Biochemist: The target is an archaeal DUF4258 domain-containing protein, or possibly one domain of it. Its sequence is: MDILNKIKSAIIKGNINITDHADTRIVEWDISDDELYDSVLNGQVIEEYTDDKPFPSCLIYGMSNNKYIHSVWAYSEEQDIAVVITVYIPDKNKWIDYKIRK

The starting antibody Fv, numbered sequentially along each chain, is: VH: QVQLVQSGAEVKKPGSSVKVSCKTSGGTFKYYIINWVRQAPGQGPEWMGRVVVIFGATNYAQKFQGRITITADKSTSTAYMELSSLTSEDTAIYYCARGRSRSHPGGFHYWGQGTLVTVSS VL: QSVLTQPPSASGTPGQRVTISCSGSSSKYGISKMNWYQHLPGTAPKLLMSSDKPASSGVPARFSGSKSGTSASLAISGLRSEDEADYYCASWDISLNVVVFGGGTKLTVL

Co-folded model of the target and the binder:
């Protein structure tokens, strides 16, 4: 099972931890937790960080409520828990179609 | 206003079961995670478990595994906690509680008024 | 299961700054938030702080929270008689996927 499917499964179970940094970013960008989760459930991985410590992570792109959302997630196999590392609205000057870095 | 309204106090005999209800208003129930916390006389709060309403997924504290069942009824916006095989050590005030959303595990912004369950012979 | 250890009591006089500590196992990834509750007899616990953030705009500014390693602190500056209450910390134990409450600190305002 790939990392995205494991993260989606954790969201369904409510096994989510939002880091203090990500929580600050969610407020800063005016994104609700439900908008974040919806963007992931219907989203796609656009970068993988398989060497991240302590857990592998990935950058997920998705939409919710006309917001184009990037979120970085890690997943703990041992604990079956998804961790939100950061969240932001992609800058149109830095991204083509919100998915490809210029 | 967001409210969680619980069922009334109960007196139970050892060996029986109790089922406490928690009716919610204000907001969209299916997005809630409903937690149950109890507090016995002279003791601190003790988390019992939770239900993720939209999916029906539950997670229970080890101490209560095998005798607790937490459910949610979306049609009535009501969560339930049932505790079986009661002993006098289960005498406590039982609370339902939730956060603003799925964030902040362990941070419960909204609490029911509490339900006193007394277990005596 | 993780244990959150609090001093059983604390005291201060009006106007003083008081701190209440909470220590225990920390999450490996820094993902445990320390929550602080005020509990008055006959009422449900009231969430005051989640880490360093107040739970609502109704929480007086004299309450502050901090975390350092496996320890967290709730500080009350400008102590008032109405602050006399029981205070509990709580955190998510990630390894067991449960929520743990501390044993509580009874704050007395002298």
């Amino acid at each position: 099972m790939d990392i995205l499917n494991k993260i989606k499964s954790a969201i369904i179970k409510g096994n989510i931890n939002i880091t203090d940094h990500a929580d600050t970013r969610i407020v800063e960008w005016d994104i609700s937790d439900d908008e974040l989760y919806d963007s992931v459930l219907n989203g796609q991985v656009i970068e993988e960080y398989t060497d991240d410590k302590p857990f592998p992570s990935c950058l997920i792109y998705g939409m919710s409520n006309n917001k184009y959302i990037h979120s970085v997630w890690a997943y703990s196999e041992e604990q079956d828990i998804a961790v939100v590392i950061t969240v932001y609205i992609p800058d149109k000057n830095k991204w083509i179609d919100y998915k490809i870095r210029k | 206003q967001v409210q969680l309204v619980q069922s009334g106090a109960e007196v139970k005999k050892p060996g029986s079961s109790v089922k406490v209800s928690c009716k919610t208003s204000g907001g969209t129930f299916k997005y809630y995670i409903i937690n149950w916390v109890r507090q016995a006389p002279g003791q601190g709060p003790e988390w019992m478990g939770r239900v993720v309403v939209i999916f029906g997924a539950t997670n229970y504290a080890q101490k209560f595994q095998g005798r607790i069942t937490i459910t949610a009824d979306k049609s009535t916006s009501t969560a339930y906690m049932e505790l079986s095989s009661l002993t006098s050590e289960d005498t406590a005030i039982y609370y339902c509680a939730r956060g603003r959303s799925r964030s902040h595990p362990g941070g419960f912004h909204y609490w029911g008024q509490g339900t006193l369950v007394t277990v005596s012979s | 299961q993780s244990v959150l250890t609090q001093p059983p009591s604390a005291s201060g006089t009006p106007g003083q700054r008081v701190t209440i500590s909470c220590s225990g196992s920390s999450s490996k990834y820094g993902i445990s938030k320390m929550n602080w509750y005020q509990h008055l007899p006959g009422t449900a616990p009231k969430l005051l702080m989640s880490s360093d953030k107040p739970a609502s705009s109704g929480v007086p500014a004299r309450f502050s929270g901090s975390k350092s390693g496996t320890s967290a602190s709730l500080a009350i500056s400008g102590l008032r008689s109405e602050d006399e209450a029981d205070y509990y910390c709580a955190s998510w134990d990630i390894s067991l996927n449960v929520v743990v409450f501390g044993g509580g600190t009874k704050l007395t305002v002298l």

Where is the site?

Structural biologist: It spans the target's helices, strands and loops, including Ile11 to Asp20, Asp33 to Leu41 and Gln79 to Ile81. All structures and binding effects here are predicted by computation, not measured. Each variant is compared with the template, the best design so far.

Biochemist: What about light-chain I31H+S51Y?

Structural biologist: Ile31 rests against target Asn17 and Val83, while Ser51 grazes Asp20. The variant is expected to be a weaker binder. No reliable pose emerges, and neither swap can be blamed individually.

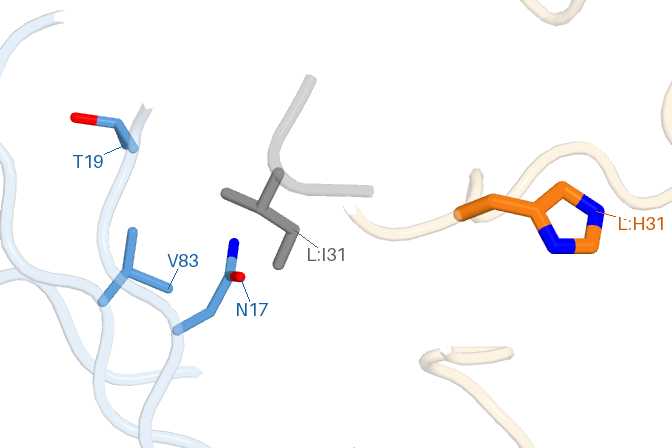
Light-chain I31H near target Asn17 and Val83, with the old side chain gray, the new orange and the target blue. These views use one predicted model apiece and draw its polar contacts as dashes; the text goes by what most predictions agree on, which may be fewer bonds.

Biochemist: And heavy-chain V52E + light-chain I31E?

Structural biologist: Val52 brushes target Ile12, Lys13 and Gly14; Ile31 meets Asn17 and Val83. We expect a weaker binder. Its placement is uncertain, but burying charges where hydrophobic groups sat may be costly.

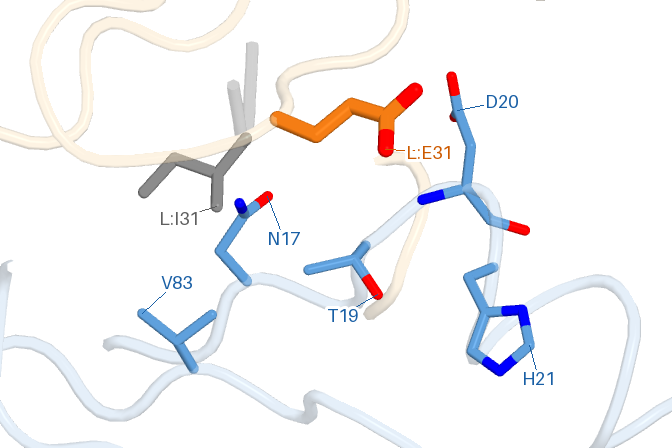
Light-chain I31E near target Asn17, Asp20 and Val83.

Biochemist: Heavy-chain Y31F?

Structural biologist: Tyr31 lies against target Asp34. This too is expected to be a weaker binder. Only the hydroxyl goes, suggesting it matters beside this acidic surface, though no dependable pose shows how.

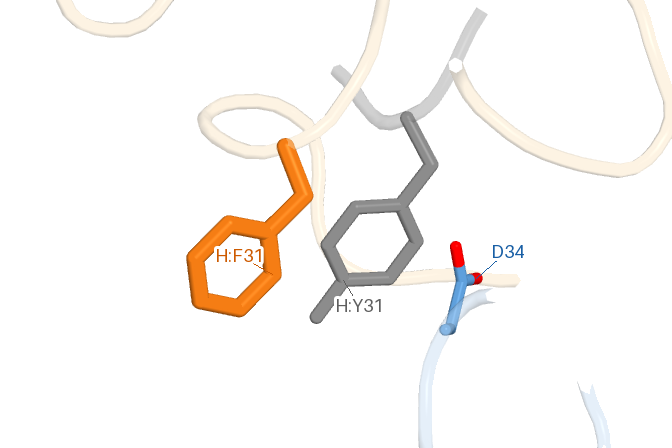
Heavy-chain Y31F beside target Asp34.

Biochemist: Heavy-chain R50A?

Structural biologist: Arg50 hydrogen-bonds to target Asn15 and the Gly14 backbone. A weaker binder is expected. The pose is unresolved, but alanine's methyl cannot supply those bonds.

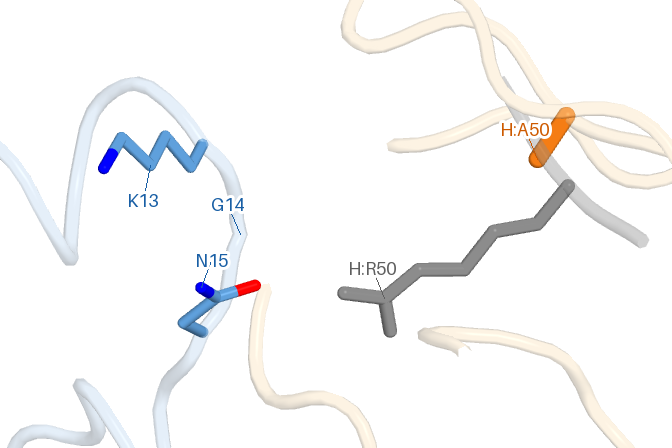
Heavy-chain R50A beside target Lys13, Gly14 and Asn15.

Biochemist: What does light-chain N97K do?

Structural biologist: Asn97 hydrogen-bonds to target Asn15. The variant is expected to be a much stronger binder and becomes the template. Lys97 lies along Asn15 and bonds to the Gln79 backbone, probably thanks to its longer reach. Heavy-chain Ser103 and His104 also gain contact with target Ile18.

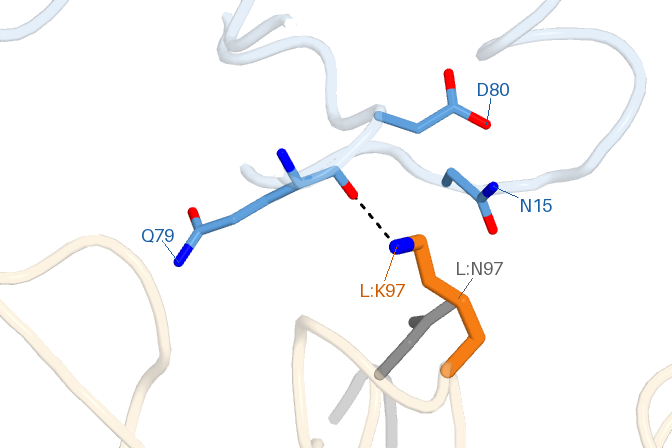
Light-chain N97K with target Asn15, Gln79 and Asp80.

Biochemist: Light-chain D52Y?

Structural biologist: Asp52 sits near target Asp20, a like charge. We expect a stronger binder, and the swap carries forward. The pose shifts, setting Tyr52 against target Asp23, Thr24 and Val27, while heavy-chain Arg102 gains a salt bridge to Asp38. Relieved repulsion and new packing probably both help.

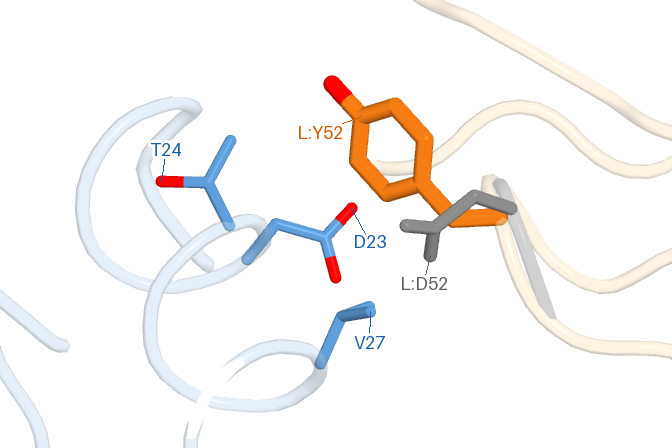
Light-chain D52Y with target Asp23, Thr24 and Val27.

Biochemist: Heavy-chain R102L?

Structural biologist: Besides that salt bridge, Arg102 touches target Leu41 and bonds through its backbone to Asp34. The variant is expected to be a weaker binder. Leu102 only skims Ile11, Ile12, Asp34 and Tyr37, so in this pose it apparently offers too little in exchange.

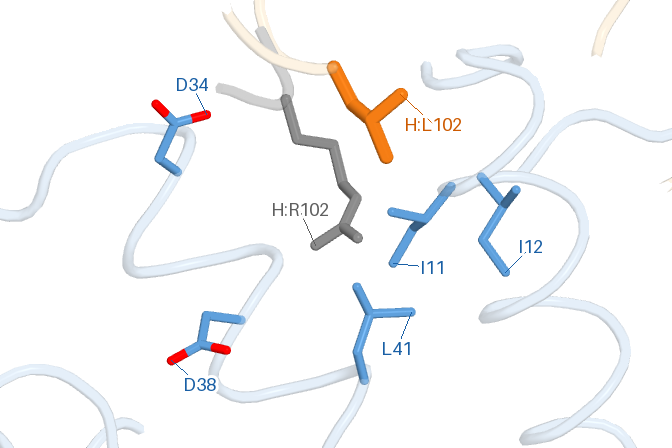
Heavy-chain R102L among target Ile12, Asp34, Asp38 and Leu41.

Biochemist: Light-chain K97R?

Structural biologist: Lys97 contacts target Asn15 and Ile81 and bonds to the Gln79 backbone. Arginine is expected to give a weaker binder. It keeps the Asn15 and Gln79 interactions but loses Ile81, perhaps because its broad tip fits less well.

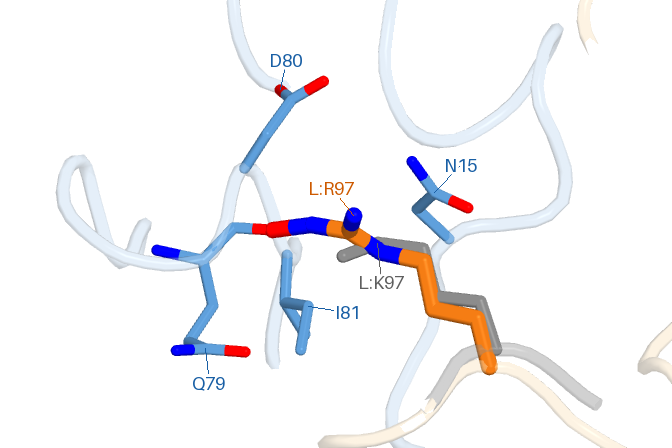
Light-chain K97R with target Asn15, Gln79 and Ile81.

Biochemist: Light-chain S51N?

Structural biologist: Ser51 now hydrogen-bonds to target Asp23. The prediction is a weaker binder. Asn51 keeps that bond, but light-chain Tyr52 loses target Thr24, and light-chain Trp92 loses a bond to the Ile16 backbone. Extra bulk may unsettle the fit.

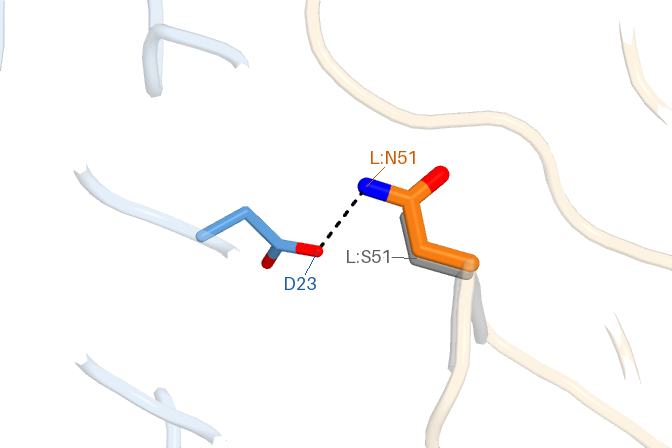
Light-chain S51N beside target Asp23.

Biochemist: And light-chain S51I?

Structural biologist: The same serine bond to Asp23 is at stake. Again we expect a weaker binder. Ile51 trades it for contact with target Asp33, and Tyr52 again loses Thr24. Small and polar seems to suit this spot.

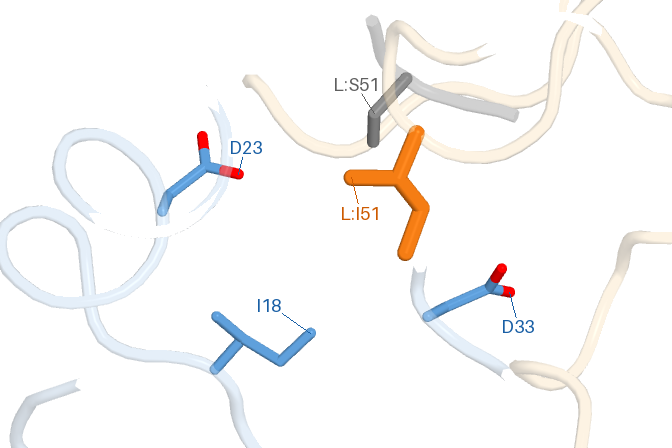
Light-chain S51I with target Ile18, Asp23 and Asp33.

Biochemist: Heavy-chain H104R + light-chain K97N?

Structural biologist: His104 nestles against target Ile16 and Ile18, bonding to the Ile16 backbone; Lys97 engages Asn15, Gln79 and Ile81. This is expected to be a much weaker binder, without a trustworthy pose. Undoing the helpful lysine probably contributes, so arginine's share is unclear.

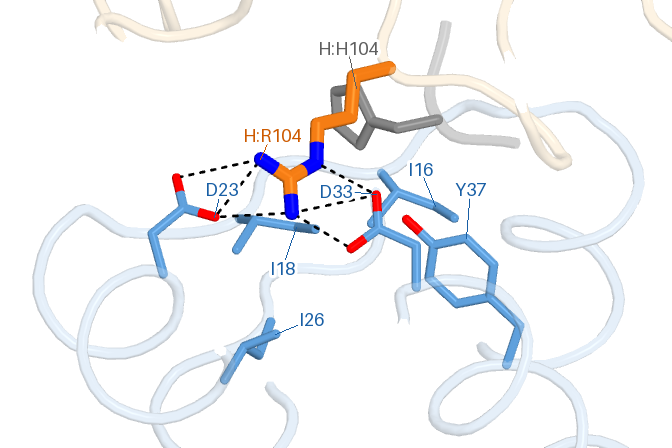
Heavy-chain H104R near target Ile16, Ile18 and Asp23.

Biochemist: Heavy-chain S103T + light-chain S95R?

Structural biologist: Ser103 grazes target Asp34 and Tyr37, and Ser95 grazes Gln79. We expect a comparable binder, so the template stays. Thr103 only brushes Gly14 and Tyr37, and Arg95 Gln79, apparently adding little.

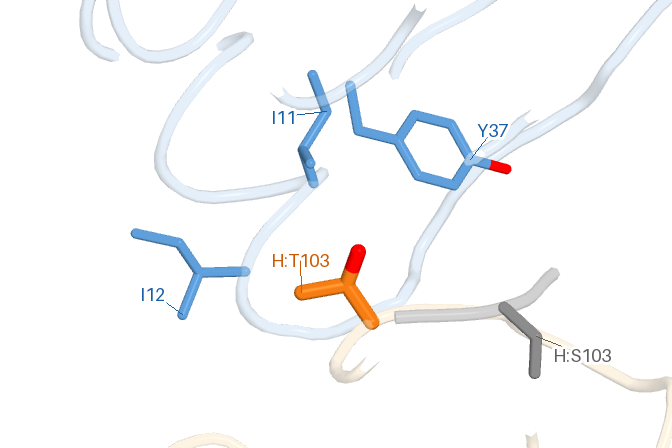
Heavy-chain S103T near target Ile11, Ile12 and Tyr37.

Biochemist: Heavy-chain R50Y?

Structural biologist: Here Arg50 bonds to target Asn15 and the Lys13 backbone. The variant is expected to be a far weaker binder. Tyr50 keeps the Lys13 bond but loses Asn15, and packing with Lys13, Val27 and Leu41 disappears elsewhere. Together with alanine, this suggests the loop needs arginine's long, multi-donor side chain.

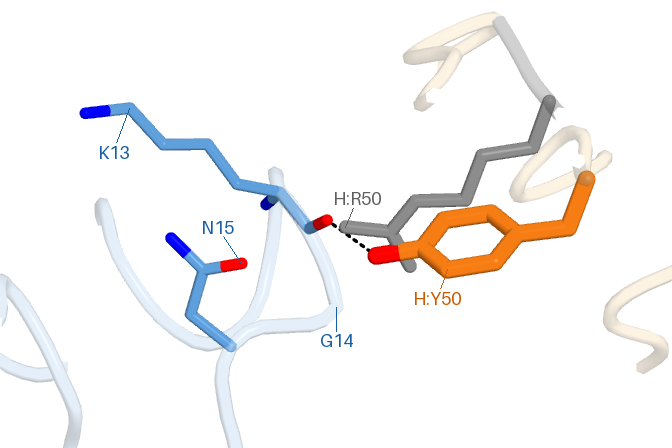
Heavy-chain R50Y beside target Lys13, Gly14 and Asn15.

Biochemist: Heavy-chain S101G?

Structural biologist: Ser101 has only slight contact with target Asp34. A stronger binder is expected, making this the template. Gly101 is equally peripheral, so contacts don't explain it; glycine might let the CDR-H3 loop bend more comfortably.

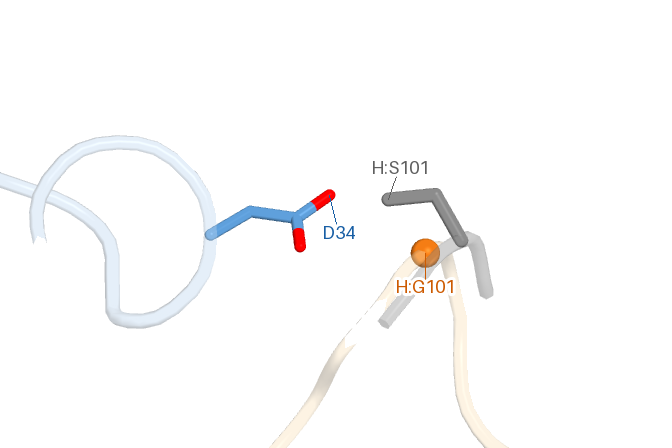
Heavy-chain S101G near target Asp34.

Biochemist: Heavy-chain F29S+R102L?

Structural biologist: Phe29 has no consistent target contact. Arg102 touches target Leu41 and bonds through its backbone to Asp34, now without the salt bridge. The pair is expected to be a stronger binder, and both swaps carry forward.

The pose moves. Ser29 grazes Asp34, while Leu102 settles against Ile16 and Tyr37, its backbone bonding to Tyr37. Heavy-chain Lys30 and Tyr31 gain backbone bonds to Asp34, and Lys30 forms a salt bridge with Asp38. Leucine was unfavorable earlier, so its value may depend on Ser29, Gly101 or both; neither swap earns sole credit.

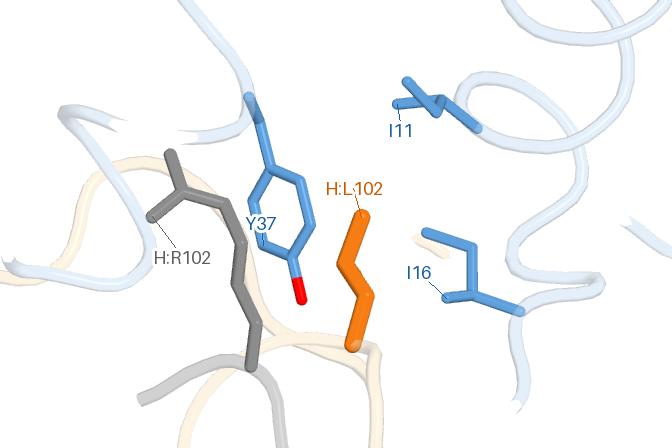
Heavy-chain R102L with target Ile11, Ile16 and Tyr37.

Biochemist: Heavy-chain S103R + light-chain S95N?

Structural biologist: Ser103 now touches target Ile18 and bonds to Tyr37 through backbone and side chain; Ser95's backbone bonds to Gln79. We expect an equally strong binder, so the template stands. Asn95 still bonds to Gln79, and Arg103 forms salt bridges with Asp23 and Asp33. Losing the Tyr37 bonds, plus heavy-chain His104's hold on Ile18 and Asp23, may offset that.

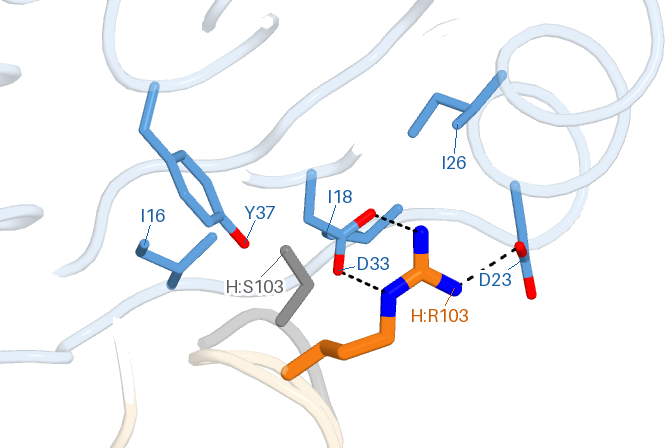
Heavy-chain S103R among target Ile18, Asp23, Asp33 and Tyr37.

Biochemist: And heavy-chain S103R alone?

Structural biologist: It replaces the same serine, at target Ile18 and Tyr37. The variant is expected to be about as strong a binder as the template, which stays. The salt bridges reappear, but the Tyr37 bonds and His104's Ile18 contact go, suggesting an even trade.

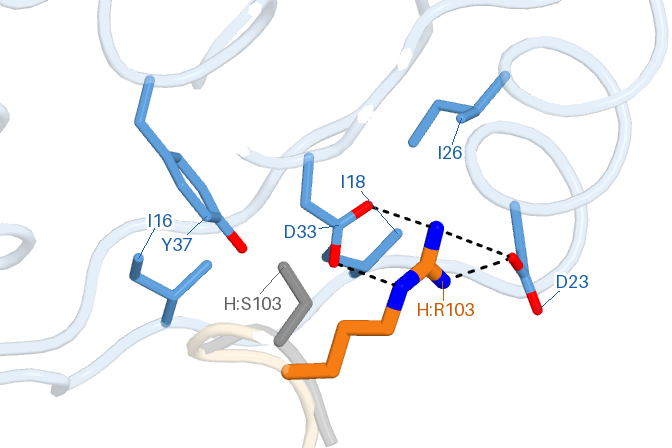
Heavy-chain S103R alone, near target Ile18, Asp23, Asp33 and Tyr37.

Biochemist: Which design is best overall?

Structural biologist: The one combining heavy-chain F29S+S101G+R102L with light-chain D52Y+N97K. It has a confidently modelled interface and is expected to be a much stronger binder than the start. Its sequence is: VH: QVQLVQSGAEVKKPGSSVKVSCKTSGGTSKYYIINWVRQAPGQGPEWMGRVVVIFGATNYAQKFQGRITITADKSTSTAYMELSSLTSEDTAIYYCARGRGLSHPGGFHYWGQGTLVTVSS VL: QSVLTQPPSASGTPGQRVTISCSGSSSKYGISKMNWYQHLPGTAPKLLMSSYKPASSGVPARFSGSKSGTSASLAISGLRSEDEADYYCASWDISLKVVVFGGGTKLTVL

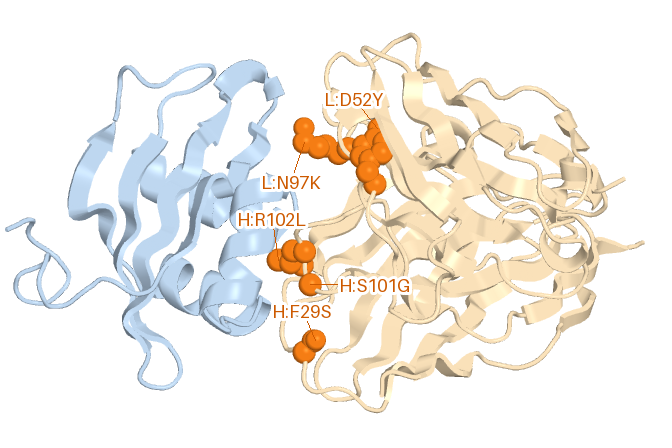
The final complex, target pale blue and binder pale orange, with changed side chains as orange spheres.

Biochemist: So what does this target want?

Structural biologist: The predictions favor long, positive hydrogen-bond donors around target Asn15: heavy-chain Arg50, also reaching the Lys13 and Gly14 backbone, and light-chain Lys97, reaching Gln79.

In the final pose, target Ile16, Ile18 and Tyr37 take hydrophobic contact and hydrogen bonds from heavy-chain Leu102, Ser103 and His104, following a flexible Gly101. Heavy-chain Phe55 covers target Ile12, and light-chain Trp92 and Ile94 cover Ile81. The target's acids get positive or polar partners: heavy-chain Lys30 and Tyr31 at Asp34 and Asp38, and light-chain Lys33 at Asp20.

The predictions argue against an acid at light-chain 52, although Tyr52 is not a main contact in the final pose. They also disfavor enlarging light-chain Ser51, removing heavy-chain Tyr31's hydroxyl, and replacing Arg50 or Lys97, even with arginine for lysine. Extra salt bridges bring no predicted gain when they displace existing contacts.